The target is a ChlI/MoxR AAA lid domain-containing protein from the TACK group.

Target sequence: MKKYIVEIVNKIRSMKEIRIGPGPRASIWLYKGSRALAFIEGRGYVIPDDVKKIALLAIPHRFKLKPEVDIEPIEIVRKALEEVEVPKL

Starting nanobody, numbered sequentially along the chain: QVQLQESGGGLVQAGGSLRLSCAASGYTDDFDVTGWYRQAPGKEREFVAAIFFEGITYYADSVKGRFTISRDNAKNTVYLQMNSLKPEDTAVYYCAAMELSDGGYIYWGQGTQVTVSS

Here is the predicted structure of the unmutated complex.
Amino acid sequence: MKKYIVEIVNKIRSMKEIRIGPGPRASIWLYKGSRALAFIEGRGYVIPDDVKKIALLAIPHRFKLKPEVDIEPIEIVRKALEEVEVPKL
Amino acid sequence: QVQLQESGGGLVQAGGSLRLSCAASGYTDDFDVTGWYRQAPGKEREFVAAIFFEGITYYADSVKGRFTISRDNAKNTVYLQMNSLKPEDTAVYYCAAMELSDGGYIYWGQGTQVTVSS
Repeated sequence: MKKYIVEIVNKIRSMKEIRIGPGPRASIWLYKGSRALAFIEGRGYVIPDDVKKIALLAIPHRFKLKPEVDIEPIEIVRKALEEVEVPKL
Repeated sequence: QVQLQESGGGLVQAGGSLRLSCAASGYTDDFDVTGWYRQAPGKEREFVAAIFFEGITYYADSVKGRFTISRDNAKNTVYLQMNSLKPEDTAVYYCAAMELSDGGYIYWGQGTQVTVSS
């Protein structure tokens, strides 16, 4: 699951729409947040959906788009999640 | 040493509102997540709402749109604003705080009773 988290953050950092990408703490928050969500859902393990949910909740607030971009930040996260390969369970 | 104290519970008519508070005390670093669980008689404890360190919120489907979680960092207090209350919201509400660094820790409050009459 850690590789998947890093790939999501790196994908967003590489997108042409991004002026300031997510900072170094973004991976830590995805890791901790997905563990918290797994616990909330009654599981002792993280699944890809936990990571996706936390990414949609947390990551739109952690990057800045270029001034000319007229796209909602959450849509950038959705696009990144679609383009990163989901690990098998 | 770490203590969570809930307050604000009580009896309210259906459709009414209550605001629960969870005050943290003791020497603590910031919690990664603080939230609320509830337990109705004869049921298992269930998740209600959580607020993450960065202010991100997460809600159970049954309370979305009616409950709002918030945090006052100056008071080390997390609030649960409960609107449009229903009899099925009747439960003991527990504050929970999570440190999710290495092994992880969860701290629980004593609970506060919320009763919603029809």

Every structure and outcome here comes from a computational prediction, not from an assay.

The first variant made one mutation in the binder's CDR2, Phe52→Trp. The phenylalanine lay against the target's Gly33, Ala36 and Ile54. The predicted result was a large setback. The model could not place the variant with confidence, so there were no new contacts to inspect. Small residues like glycine and alanine let a side chain come close to a helix, and the larger double ring probably did not fit there.

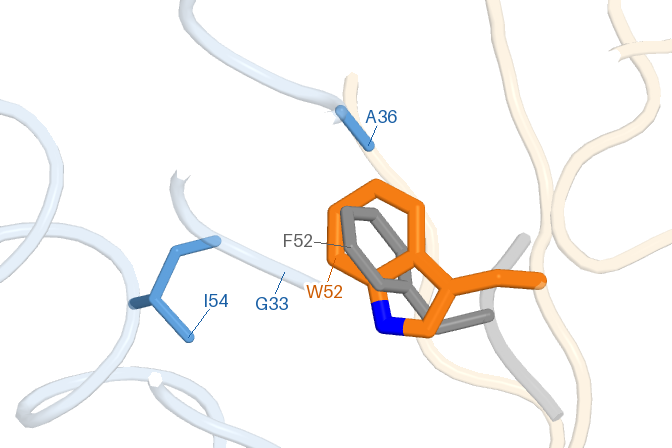
Phe52→Trp beside target Gly33, Ala36 and Ile54, with the old side chain in gray, the new one in orange and target residues in blue. These views use one predicted model apiece and draw its polar contacts as dashes; a bond that most other predictions lack is treated as absent in the text.

Next came Ala50→Val, Glu54→Arg and Tyr58→Phe, all in CDR2. Ala50 grazed target Ile40, Glu54 touched Trp29 and formed a salt bridge with Arg62, and Tyr58 rested on Leu37 and Ile40 while hydrogen bonding to Glu41. Together the mutations hurt predicted binding, and no reliable pose emerged. Placing a positive charge near Arg62 and removing the tyrosine hydroxyl were both plausible causes.

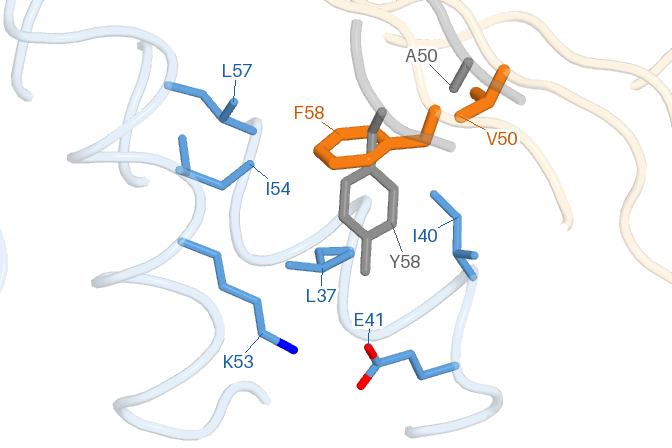
Tyr58→Phe and Ala50→Val, with target Leu37, Ile40, Glu41, Lys53, Ile54 and Leu57.

Another variant combined Glu54→Ala and Ile56→Val in CDR2 with Met98→Ile in CDR3. Glu54 had its contacts with target Trp29 and Arg62, Ile56 sat on Leu57 and Ala58, and Met98 on Phe39. Interaction with the target was predicted to be favoured, and this became the running best. All three new side chains kept their nonpolar partners, while the salt bridge disappeared and so appeared dispensable. Shorter side chains may have settled more easily, though no single mutation could be credited.

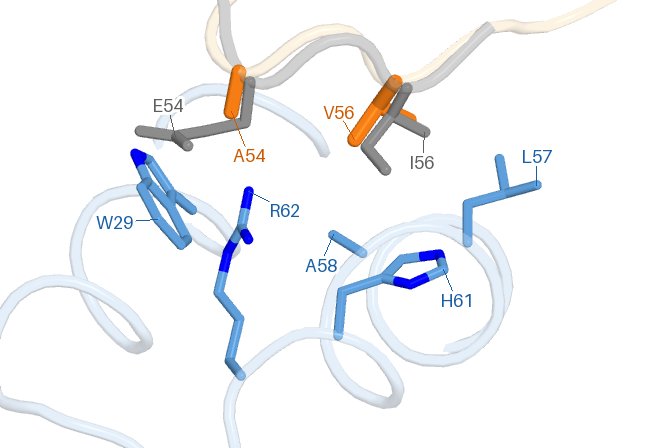
Ile56→Val and Glu54→Ala, with target Trp29, Leu57, Ala58, His61 and Arg62.

Asp29→Phe and Phe31→Leu changed two CDR1 residues with no steady hold on the target, while Ile106→Met changed a CDR3 residue lying on target Phe39. The model indicated essentially unaltered binding, and the running best stayed. The CDR1 positions remained out of contact, Met106 still met Phe39, and the binder's Leu100 picked up target Lys32. Exchanging one greasy side chain for another apparently mattered little here.

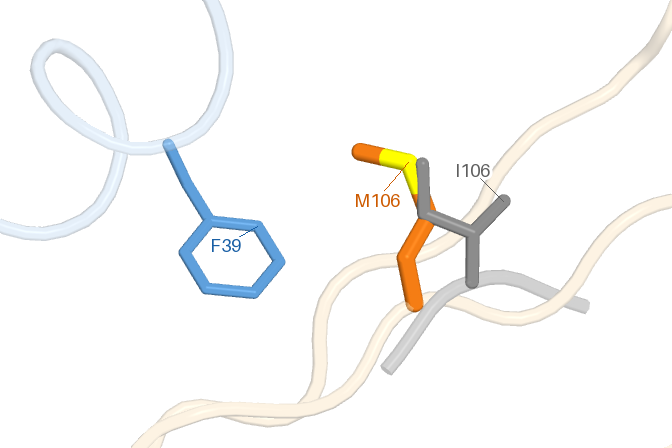
Ile106→Met beside target Phe39.

Val56→Trp and Thr57→Val in CDR2 were then paired with Leu100→Trp in CDR3. Val56 touched target Leu57 and Ala58, and Thr57 just brushed Leu57. Leu100 lay against Arg35 and Ala36, with a backbone hydrogen bond to Arg35. According to the structural model, binding decreased sharply, and the pose was uncertain. Two tryptophans in places already filled by smaller residues may have held the surfaces apart.

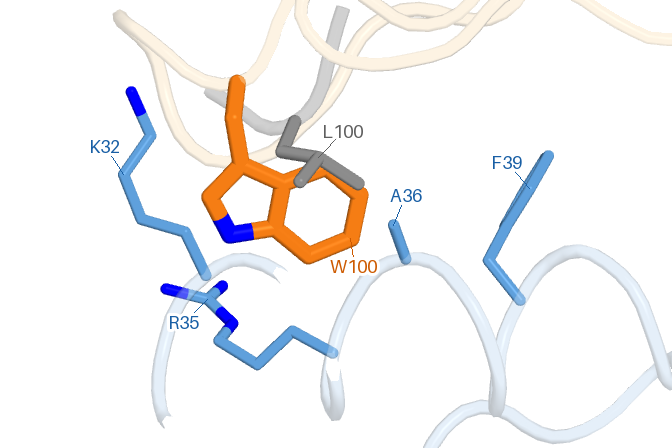
Leu100→Trp, with target Lys32, Arg35, Ala36 and Phe39.

The following variant carried Phe52→Trp, Phe53→Ile and Ile106→Leu. In the running best, Phe52 contacted target Gly33, Ala36, Leu37 and Ile54, its CDR2 neighbour Phe53 contacted Trp29 and Lys32, and Ile106 contacted Phe39. In the prediction this was a major setback, with no trustworthy pose. Trp52 had done similar damage alone, making it the likeliest cause and leaving the other two mutations hard to judge.

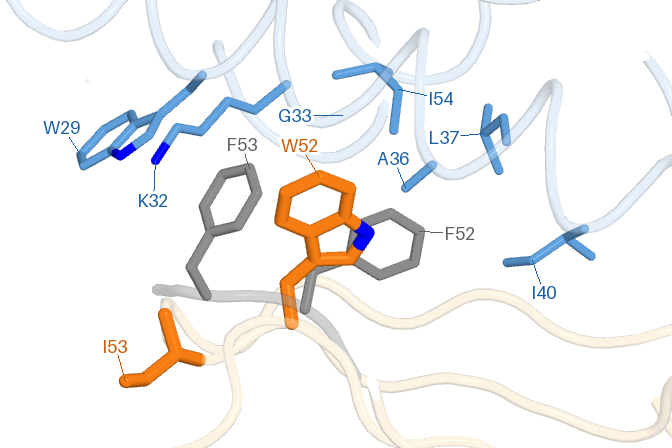
Phe52→Trp and Phe53→Ile laid onto the earlier design's pose, with target Trp29, Lys32, Gly33, Ala36, Leu37, Ile40 and Ile54.

Gly104→Pro was tried alone, at a CDR3 position that only skimmed target Phe39. It neither helped nor hurt predicted binding appreciably, and was not kept. The proline did settle against Phe39, a pairing that often suits aromatic rings. The contacts did not explain why this brought no gain.

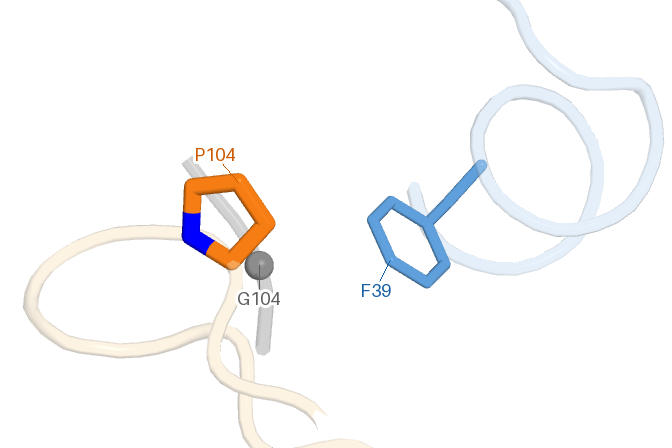
Gly104→Pro beside target Phe39.

Tyr58→Asn, Leu100→Val and Gly104→Ser came next. Tyr58 touched target Leu37 and hydrogen bonded to Glu41, Leu100 engaged Arg35 and Ala36, and Gly104 was at the edge of Phe39. Interaction was predicted to be strongly disfavoured, and the model found no convincing arrangement. Asparagine and valine are both shorter than the residues they replaced, so two contact points may have weakened at once.

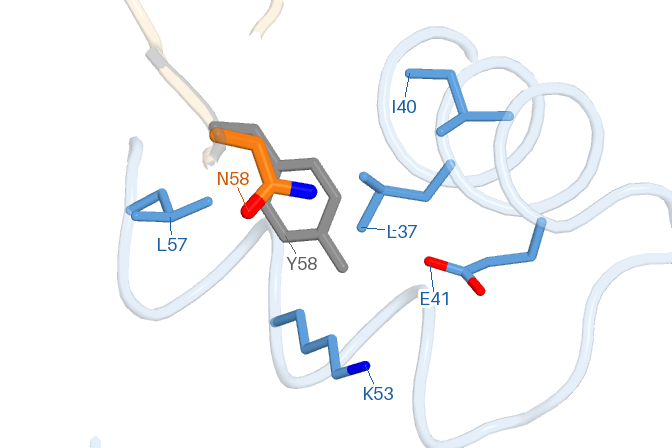
Tyr58→Asn laid onto the earlier design's pose, with target Leu37, Ile40, Glu41, Lys53 and Leu57.

Phe53→Tyr, Leu100→Phe and Gly104→Phe altered the residues that met, respectively, target Trp29 and Lys32, Arg35 and Ala36, and the rim of Phe39. The model reported impaired binding. Phe104 reached Phe39 and Phe100 added Lys32, but Tyr53 lost Lys32 and the backbone hydrogen bond from position 100 to Arg35 was gone. The extra bulk may have shifted CDR3, trading a well-placed bond for less useful packing.

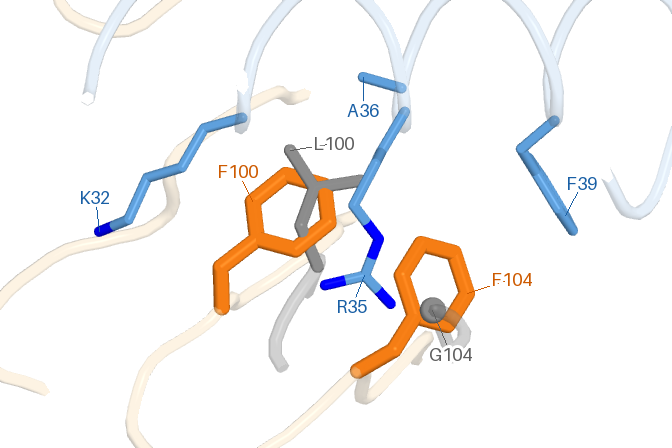
Leu100→Phe and Gly104→Phe, with the old binder laid onto the new pose beside target Lys32, Arg35, Ala36 and Phe39.

Thr28→Ile in CDR1 was combined with Phe52→Leu and Phe53→Val. Thr28 had no lasting target contact, while the two phenylalanines covered target Trp29, Lys32, Gly33, Ala36, Leu37 and Ile54. The modelled binding increased, and this variant became the running best. The binder's Ile28 stayed off the interface, Leu52 kept Ala36 and Leu37, and Val53 kept Trp29 and Lys32.

New contacts also appeared elsewhere: the binder's Val33 met Ala36, its Leu100 met Phe39, and the backbone of its Ala54 hydrogen bonded to Arg62. Trimming two rings may have let the whole binder sit closer, although the three mutations were not separated.

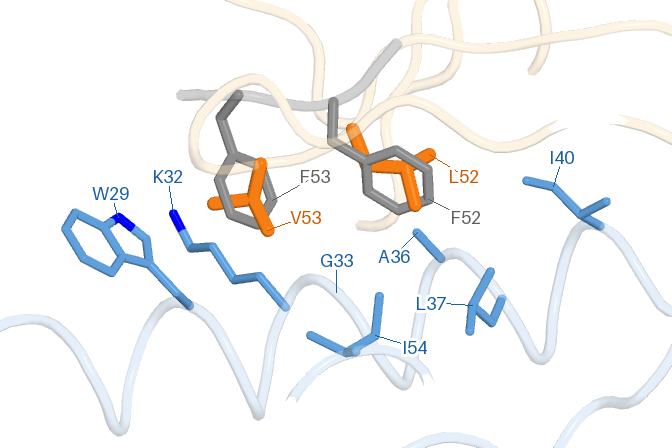
Phe52→Leu and Phe53→Val, with target Trp29, Lys32, Gly33, Ala36, Leu37, Ile40 and Ile54.

Gly104→Pro was then tried on this new background, where the glycine again only skimmed target Phe39. The predicted result was an improvement, and the proline joined the running best. It lay against Phe39 as before, and now the binder's Val33 also reached Ile40. Proline restricts a loop's backbone, which may have paid off only once the rest of the interface had been reseated. The same mutation could be neutral in one design and useful in another.

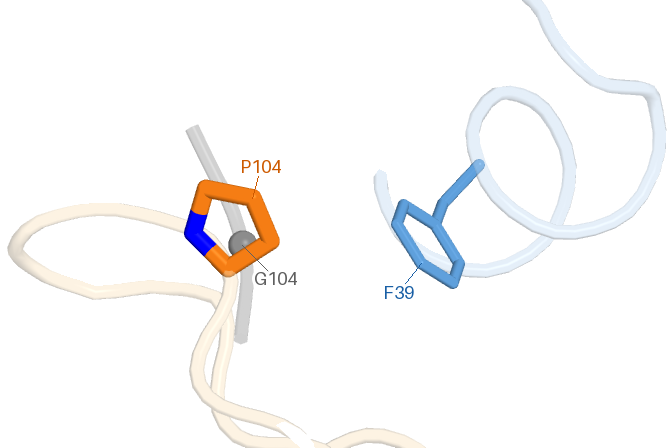
Gly104→Pro with target Phe39.

Asp29→Phe, Val33→Ala and Ile106→Met followed. Asp29 was out of contact, Val33 in CDR1 pressed on target Ala36 and Ile40, and Ile106 on Phe39. The combination hurt predicted binding. Phe29 found no partner and Met106 kept Phe39, but Ala33 hardly reached either of its partners, and the binder's Leu52 lost Leu37. Since Phe29 and Met106 had both appeared in a neutral variant, a gap left by shortening Val33 was the likeliest explanation.

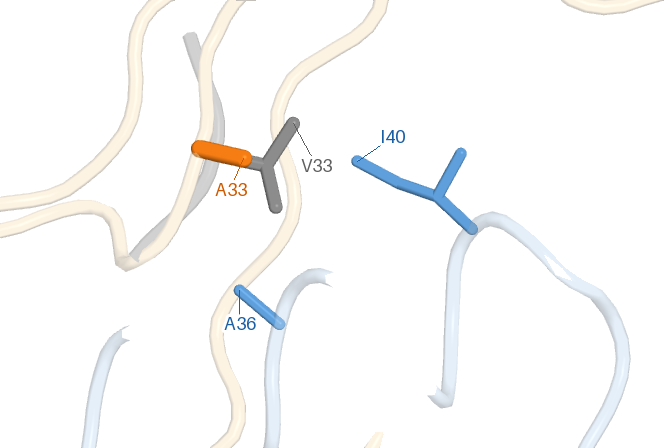
Val33→Ala, with target Ala36 and Ile40.

Leu52→Asp changed only the CDR2 residue resting on target Ala36 and Leu37. Interaction was computed to be heavily disfavoured, and the binder could not be placed reliably. A carboxylate pressed against these nonpolar residues would give up its surrounding water with little in return, which probably accounted for the loss.

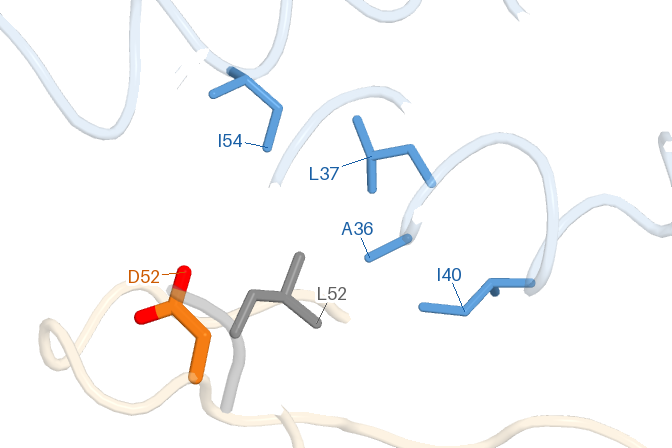
Leu52→Asp laid onto the earlier design's pose, with target Ala36, Leu37, Ile40 and Ile54.

Ala54→Ile, Val56→Ile and Tyr58→Lys all fell in CDR2. Ala54 touched target Trp29 and bonded to Arg62 through its backbone, Val56 touched Leu57 and Ala58, and Tyr58 touched Leu37 and Ile40 and bonded to Glu41. The model gave badly impaired binding. The new isoleucine at 54 made only glancing contacts and lost the Arg62 bond, and Ile56 lost Ala58. Lys58 kept its packing and formed a salt bridge with Glu41, but also came close to target Lys53. Charge repulsion and a crowded loop may both have contributed.

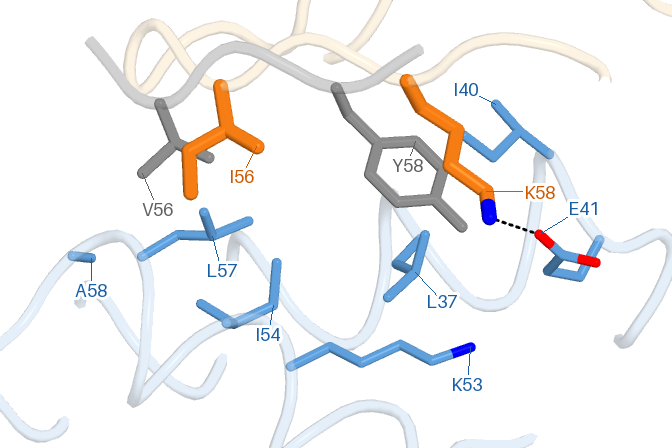
Tyr58→Lys and Val56→Ile, with target Leu37, Ile40, Glu41, Lys53, Ile54, Leu57 and Ala58.

Val53→Ser, Val56→Gln and Tyr58→Leu changed the same loop. Val53 lay on target Trp29 and Lys32, Val56 on Leu57 and Ala58, and Tyr58 spanned Leu37, Ile40 and Glu41. According to the model, binding fell steeply. Ser53 lost steady contact, Gln56 kept only Ala58, and Leu58 merely brushed the target, with no bond to Glu41. The binder's Val33, Leu52 and Ala54 each lost a contact too, suggesting that thinning the nonpolar surface of CDR2 loosened the wider interface.

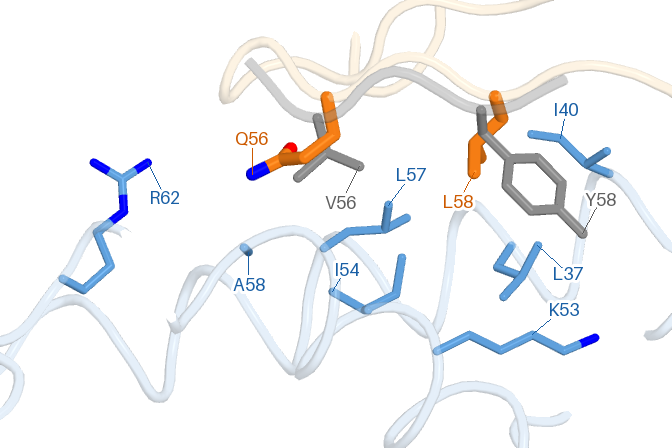
Tyr58→Leu and Val56→Gln, with target Leu37, Ile40, Lys53, Ile54, Leu57, Ala58 and Arg62.

Asp32→Leu replaced a CDR1 residue that had formed a salt bridge with target Lys32 in the starting design, but now only grazed Lys32 and Ala36. The prediction was a large setback. Leu32 made no steady contact, while the binder's Phe31 moved onto target Ile28 and Lys32. Meanwhile Val33 lost Ile40, Leu52 lost Ala36, and Ala54 lost its bond to Arg62. The aspartate may have shaped CDR1 or complemented the nearby positive charge, roles that its light contact would not have revealed.

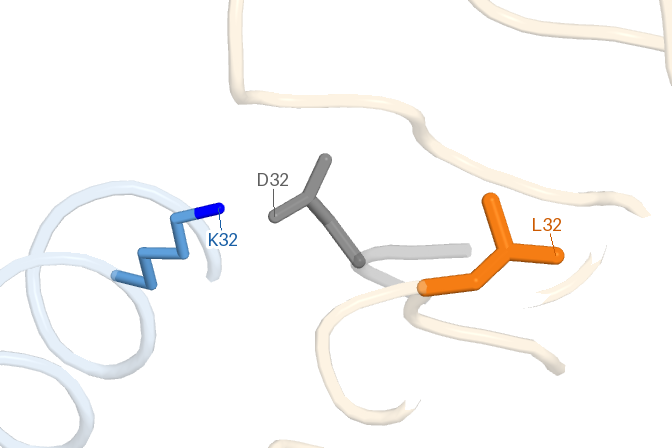
Asp32→Leu beside target Lys32.

The best design overall carried Thr28→Ile, Phe52→Leu, Phe53→Val, Glu54→Ala, Ile56→Val, Met98→Ile and Gly104→Pro. It was predicted to bind far better than the start, with a confidently modelled interface.

Final sequence: QVQLQESGGGLVQAGGSLRLSCAASGYIDDFDVTGWYRQAPGKEREFVAAILVAGVTYYADSVKGRFTISRDNAKNTVYLQMNSLKPEDTAVYYCAAIELSDGPYIYWGQGTQVTVSS

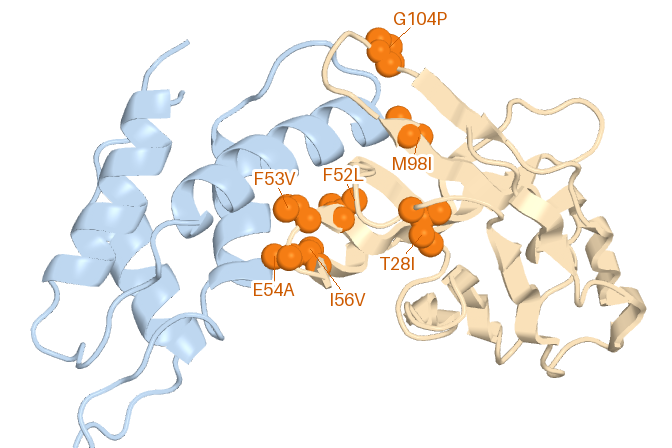
The final complex, with the target in pale blue, the binder in pale orange and side chains that differ from the start as orange spheres.

The predictions favoured a binder that covered this largely helical, nonpolar surface with modestly sized hydrophobic side chains. Binder Val33 and Leu52, along with framework Phe47, covered target Ala36, Leu37 and Ile40. Val53 and Ala54 met Trp29, Val56 met Leu57 and Ala58, and Ile98, Leu100, Pro104 and Ile106 gathered around Phe39. Hydrogen bonds ran from Tyr58 to target Glu41, and from the backbones of Ala54 and Leu100 to Arg62 and Arg35.

The clearest things to avoid, each predicted to be costly on its own, were tryptophan or aspartate at binder position 52 and leucine in place of Asp32. Less certainly, because these mutations came in groups, the predictions favoured keeping Tyr58 and Leu100, leaving Val33 its full size, and keeping positions 53, 54 and 56 small and nonpolar.